Scientist: The target is a bacterial heterodisulfide reductase subunit A-like protein: MSSTDVNSERKALLFCTCSGACPSMEKINFWTLAERVRLELGDQVEFMALHPRLCEEDGERLMARILAPTLKFITPACAEKRQEKLLRDGFAKAGVPMDAEHWIPVSMAQQDTEQVLERIKAALGDGRGKE

The starting design is a 92-residue minibinder: MSVEEKIEEKIKDFVDYVKGDPSYEEIQLALTDLFIDLIEISLNSKKAFLAEYETENGLKITVSKKPKKDGFENGVRIAFKGLMFPVVIKDN

A model of the two together, with the target as the first chain:
């Protein structure tokens, strides 16, 4: 619809919980986080998915099926530098470049549930620098 | 096969697999495969539907295709042993 003023950039959320065992994420309640995002931010994303290990074979198979070049993916997961290396194969299998037009990494390391939610909100609001 | 029969077949395969007492790692792999299969079934359907399942071993599944102005909204939710795979996909 041509009258839409909202950011037309279509976004999706793809969480990695690092098998639920990473000490740097121990303060995060992933069930609460997923539900808060669905309820508070669900209208701002095309979909959300949560997976325990995006960098392993099963996570890469999921990424190959759901990543798309028409979407910008926000990935709440491990440290951003690690994500760049670990998610590379999954993005490549999906045919989606890992660049600023298609991907916004969000680190959940050393954060609690509310802090991660605020980082996701910032990533959705036109740019990572906005809070 | 109907959408419901396709979903039930995938659920049965997973439940039978879990009866073999696989490791936690193997369960995660199988849940991901089930999740992908259910997403594909929902996306490939041409008709709206809602399917809900709960097994004795605590597997809970919702698969849906809901009509929207611009097409459909596909939903899959799997809950099993503290793992949850929620997804909502718009079909445009």
């Amino acid at each position: 619809m041509s009258s839409t003023d909202v950011n037309s950039e279509r976004k999706a959320l793809l969480f990695c919980t690092c098998s639920g065992a990473c000490p740097s994420m121990e303060k995060i309640n992933f069930w609460t986080l997923a539900e808060r995002v669905r309820l508070e931010l669900g209208d701002q994303v095309e979909f959300m998915a949560l997976h325990p290990r995006l960098c392993e074979e099963d996570g890469e198979r999921l990424m190959a099926r759901i990543l798309a070049p028409t979407l910008k993916f926000i990935t709440p997961a491990c440290a951003e530098k690690r994500q760049e290396k670990l998610l590379r194969d999954g993005f490549a299998k999906a045919g989606v470049p890992m660049d600023a037009e298609h991907w916004i990494p969000v680190s959940m390391a050393q954060q609690d549930t509310e802090q991660v939610l605020e980082r996701i909100k910032a990533a959705l609001g036109d740019g990572r620098g906005k809070e | 096969m109907s959408v419901e029969e396709k979903i039930e077949e995938k659920i049965k395969d997973f439940v039978d697999y879990v009866k073999g007492d696989p490791s936690y790692e193997e369960i995660q792999l199988a849940l991901t495969d089930l999740f992908i299969d259910l997403i594909e079934i929902s996306l490939n359907s041409k008709k709206a539907f809602l399917a809900e399942y709960e097994t004795e071993n605590g597997l809970k599944i919702t698969v849906s295709k809901k009509p929207k102005k611009d097409g459909f909204e596909n939903g899959v939710r799997i809950a099993f042993k503290g793992l949850m795979f929620p997804v909502v996909i718009k079909d445009n």

How does it sit?

Colleague: The structures are models, and every effect on binding is computed from them rather than measured. The binder's second helix lies against target H51, D58 and L62 and forms salt bridges with target R53, R61 and R65. Its fourth strand meets target W31, E46, F47, H51 and P52. Each trial is compared with the reference, the best design so far.

Scientist: What does E40L+I89V do?

Colleague: Predicted affinity falls. Binder E40 pairs with target R65, and binder I89 rests on target F47. The edits remove a charge and shorten a hydrophobic side chain. Either could matter, but the variant has no reliable placement.

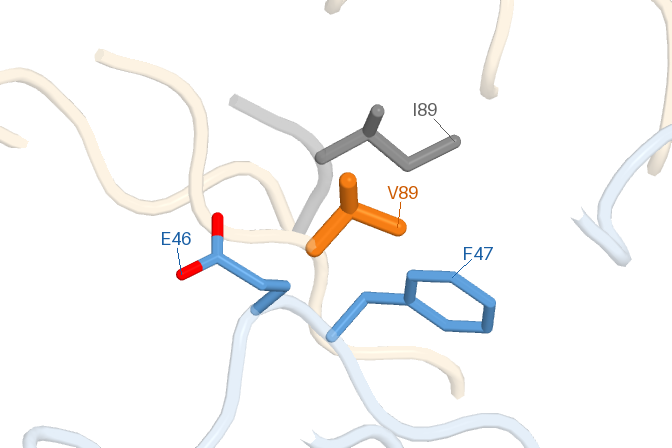
I89V near target E46 and F47, with the old side chain gray, the new one orange and target residues blue. These views use one predicted model apiece and draw its polar contacts as dashes; the text counts only contacts that most of the models share.

Scientist: And V88I+I89Q, on the fourth strand?

Colleague: It lowers predicted affinity and leaves the binding mode uncertain. Binder V88 only grazes target E46, F47 and M48. Polar glutamine at 89 may suit the F47 ring poorly, though the edits aren't separated.

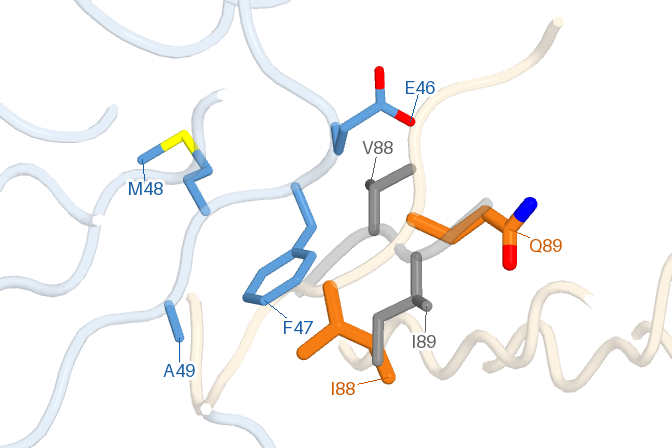
V88I+I89Q beside target E46, F47, M48 and A49.

Scientist: What about T32R+A48D?

Colleague: Affinity is predicted to fall, with no trustworthy pose. Binder T32 hydrogen-bonds to target H51 and D58, while binder A48, in a loop, makes no lasting contact. Arginine may be too long for threonine's place, but A48D could contribute.

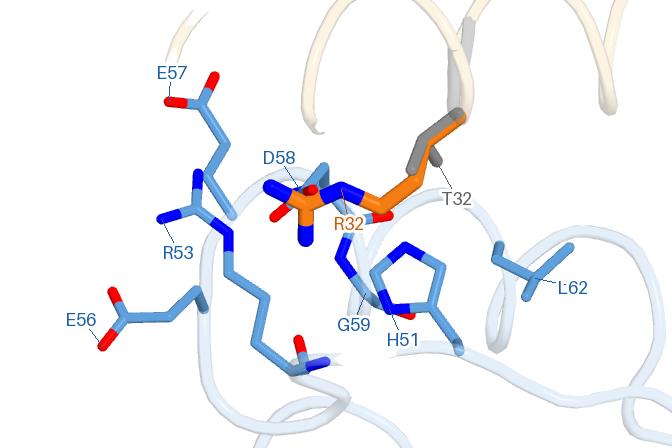
T32R laid onto the reference pose, near target H51, D58 and L62.

Scientist: How does I36W fare in the helix?

Colleague: Predicted affinity drops. Binder I36 nestles against target R61 and L62. Tryptophan is plausibly too bulky there, although its own contacts can't be established.

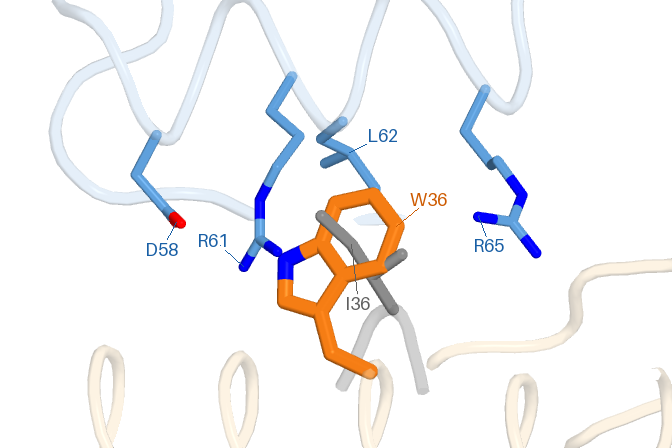
I36W among target D58, R61, L62 and R65.

Scientist: And T32K alone?

Colleague: Predicted affinity falls, and the binder can't be placed with confidence. Lysine might seem a good partner for target D58, but its long, flexible chain probably cannot reproduce threonine's hydrogen bonds to that residue and target H51.

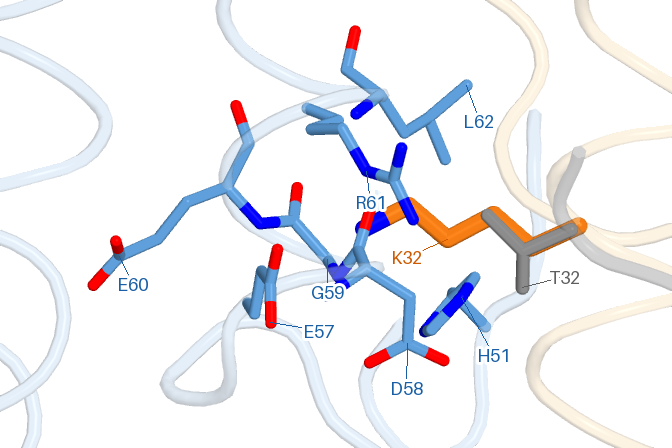
T32K laid onto the reference pose, near target H51, D58 and R61.

Scientist: What comes of M84R+I89A?

Colleague: A fall in predicted affinity. Binder M84 leans on target W31, as binder I89 does on target F47. Adding charge at one and trimming the other may weaken both contacts, though there is no dependable pose to check.

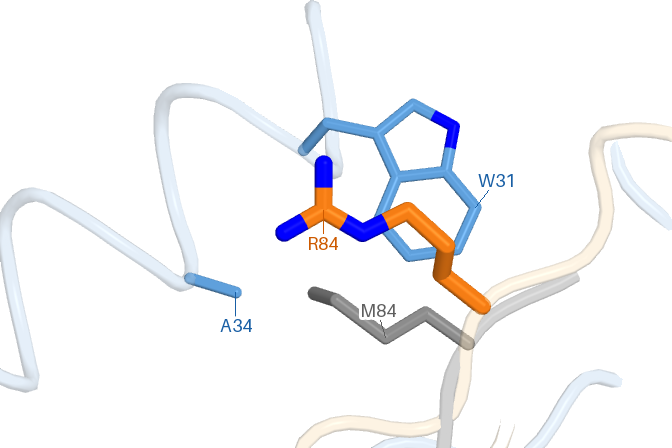
M84R laid onto the reference pose, beside target W31 and A34.

Scientist: What about P86Y, in the same strand?

Colleague: Predicted affinity rises sharply, and this becomes the reference. Proline hardly reaches the target. Tyrosine packs against target W31, A34 and M48, and its backbone hydrogen-bonds to that of target L50. Proline lacks a backbone NH, so the edit probably helps strand pairing as well as packing. Binder Q28 also gains contacts with target P52 and D58, and binder L83 with target S19.

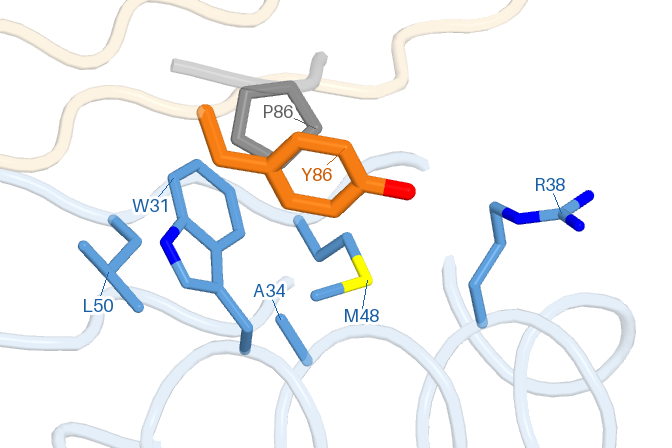
P86Y with target W31, A34, R38, M48 and L50.

Scientist: And D33W, in the helix?

Colleague: Predicted affinity falls. A salt bridge to target R61 gives way to simple packing, and binder Q28 loses its contacts with target P52 and D58. That arginine seems better served by an opposite charge than by a ring.

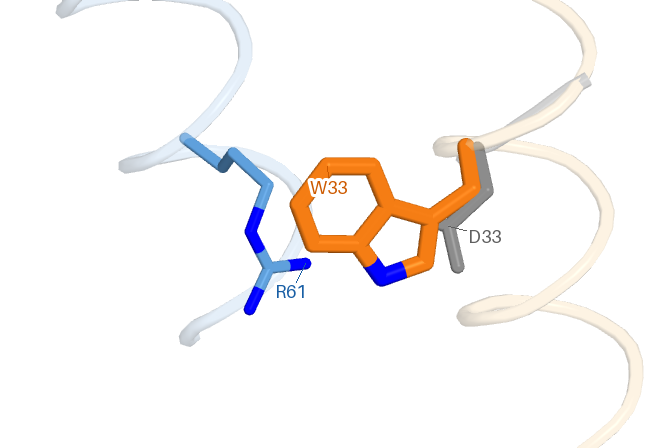
D33W beside target R61.

Scientist: What does I36L do?

Colleague: Predicted affinity is about unchanged, so I36 stays. Leucine keeps contact with target L62 and R65 but loses R61. Considering tryptophan's result, a medium-sized hydrophobic side chain seems to matter more than its branching.

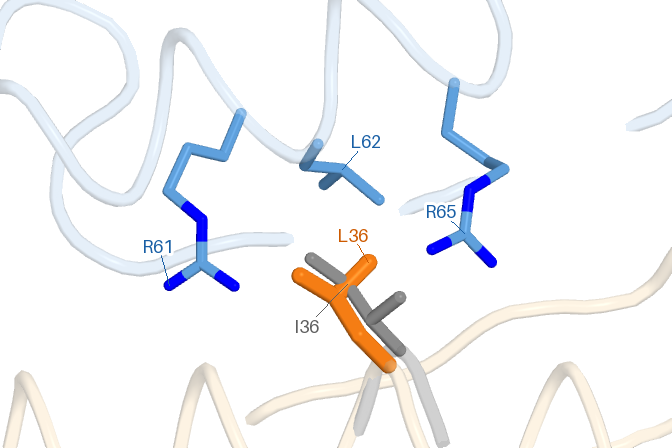
I36L with target R61, L62 and R65.

Scientist: How about R77K+Y86F?

Colleague: That pair lowers predicted affinity. Binder position 77, on the third strand, touches target W31 either way. Phenylalanine at 86 keeps the backbone bond but loses target W31, and binder V88 stops packing against target M48. Tyrosine's hydroxyl may help seat the ring, but this trial doesn't isolate it.

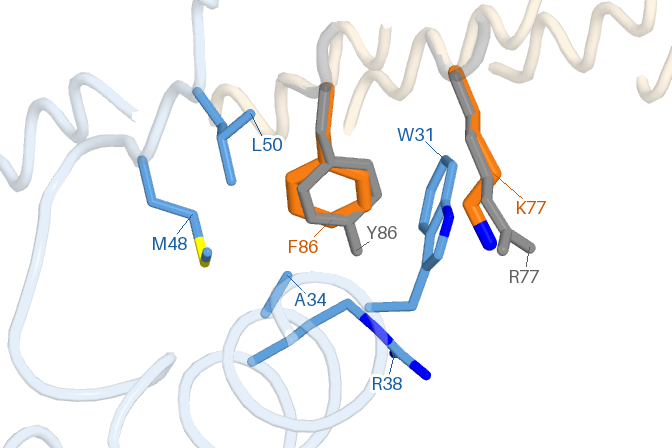
R77K+Y86F near target W31, A34, R38, M48 and L50.

Scientist: And M84K?

Colleague: Predicted affinity holds roughly level, and M84 is retained. Methionine touches target F30, W31 and L50, lysine only W31, so the lost contacts appear dispensable here. This also cautions against blaming charge alone for the M84R+I89A result.

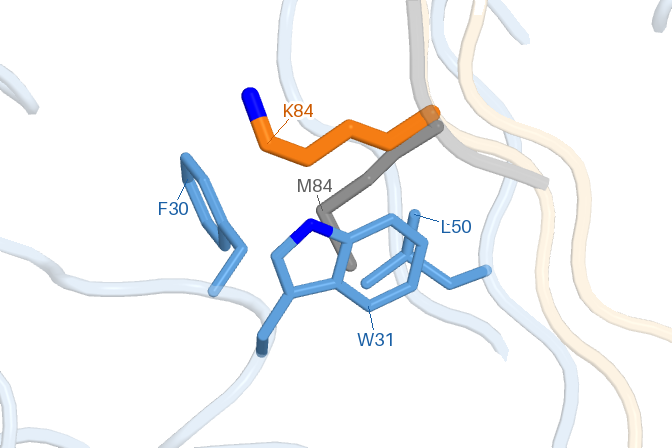
M84K beside target F30, W31 and L50.

Scientist: What happens with T32V+V88G?

Colleague: Predicted affinity falls steeply. Valine resembles threonine in size but cannot make its hydrogen bonds to target H51 and D58. Glycine keeps the backbone bond to target M48 while giving up packing against it and target R38. Binder Q28 loses its contacts with target P52 and D58 too. Both edits could be costly.

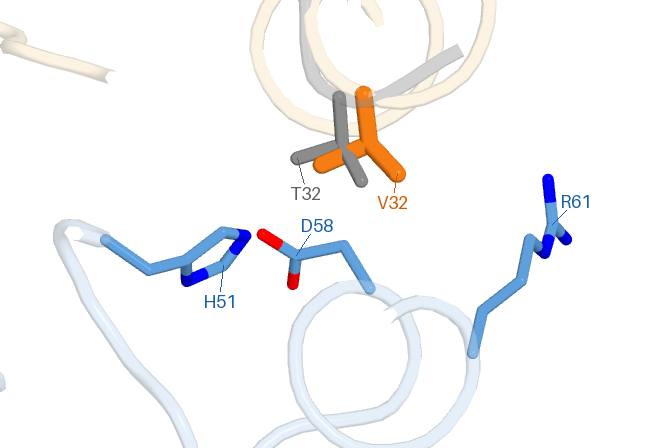
T32V with target H51, D58 and R61.

Scientist: And E25K+V88F?

Colleague: Predicted affinity rises, and both edits join the reference. Binder F88 keeps valine's contacts and extends to target V37, G42 and V45, apparently filling more of that surface. In the helix, binder E25 only brushes target R53, whereas K25 forms a salt bridge with target E56. Binder A79 also reaches target W31. Neither edit can take sole credit.

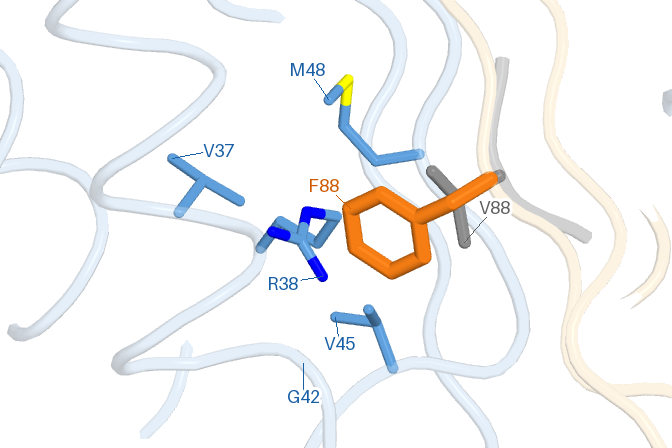
V88F among target V37, R38, G42, V45 and M48.

Scientist: What about Q28E+T32E, both in the helix?

Colleague: There is a large fall in predicted affinity. Binder Q28 and T32 both hydrogen-bond to target D58, and the glutamates instead put negative charge beside it. Repulsion probably outweighs their new salt bridges to target R53 and R61. Binder F35 and I36 also lose contact with target L62.

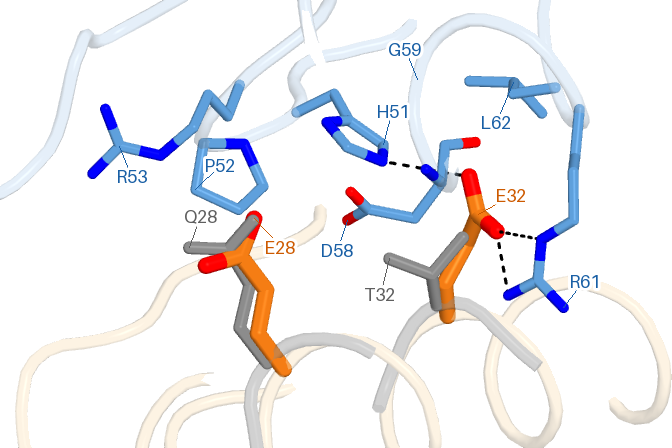
Q28E+T32E near target H51, P52, R53, D58 and R61.

Scientist: How does R77F fare?

Colleague: Predicted affinity stays about the same, so R77 remains. Either side chain lies against target W31, although binder A79 loses that contact in the variant. An aromatic ring offers no evident advantage.

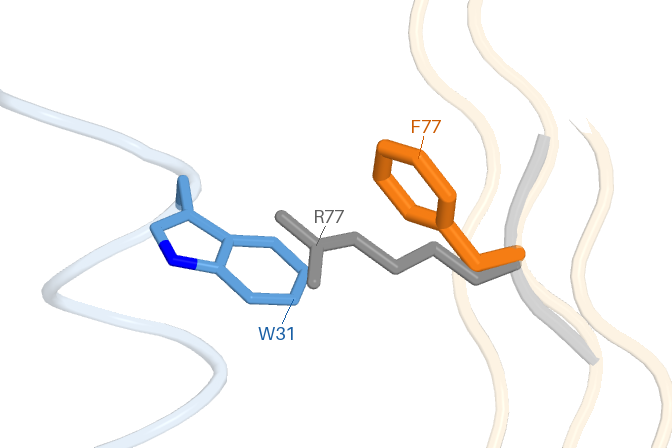
R77F beside target W31.

Scientist: And L29S+V87F?

Colleague: Predicted affinity rises, making this the reference. Binder S29 still touches target D58 and adds side-chain and backbone hydrogen bonds to target R61. Binder F87 keeps target A49 and adds target F47. Meanwhile, binder K90 trades hydrogen bonds to the target backbone for a salt bridge with target D43, and binder K25 loses its bridge to target E56. The polar contacts, the added packing or both may explain the gain.

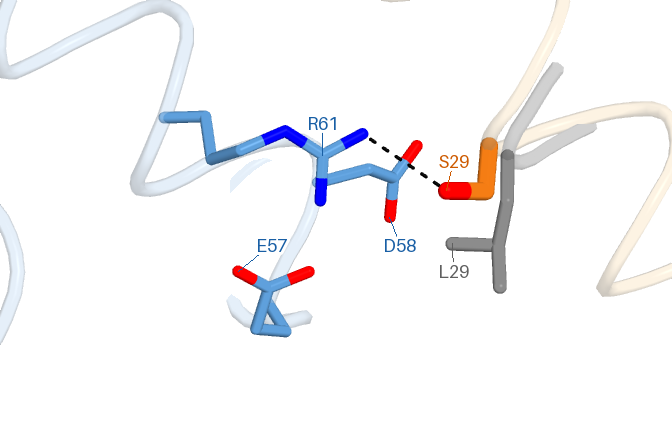
L29S with target E57, D58 and R61.

Scientist: Which design is best overall?

Colleague: The one carrying E25K+L29S+P86Y+V87F+V88F, with predicted affinity far above the start: MSVEEKIEEKIKDFVDYVKGDPSYKEIQSALTDLFIDLIEISLNSKKAFLAEYETENGLKITVSKKPKKDGFENGVRIAFKGLMFYFFIKDN

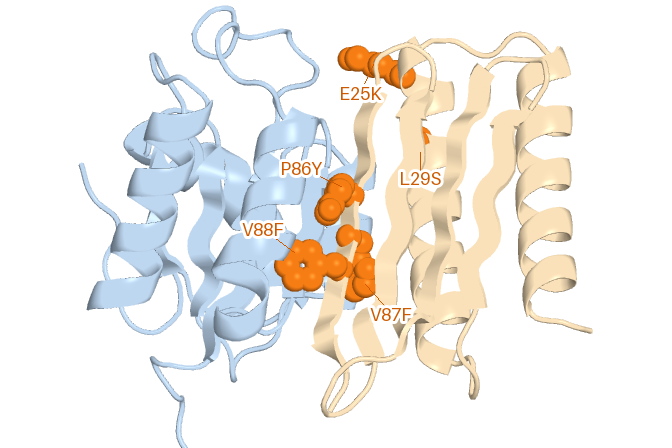
The final complex, with the target pale blue, the binder pale orange and side chains that differ from the start as orange spheres.

Scientist: So what does this target want from a binder?

Colleague: The predictions favor a strand that pairs with the backbone of target M48 and L50 and covers the nearby surface with aromatic rings. Tyrosine at binder 86 has the clearest support. Phenylalanines at 87 and 88 and a hydrophobic I89 are supported only by paired edits.

On the binder's helix, they favor neutral hydrogen-bonding residues around target D58, namely Q28, S29 and especially T32. They also favor a medium hydrophobic residue at 36, and acids at 33 and probably 40, facing target R61 and R65. Binder positions 77 and 84 tolerate some change.

They argue against proline at binder 86, tryptophan at 33 or 36 and long charged residues at 32. Less directly, they disfavor glycine at 88 and acids beside target D58.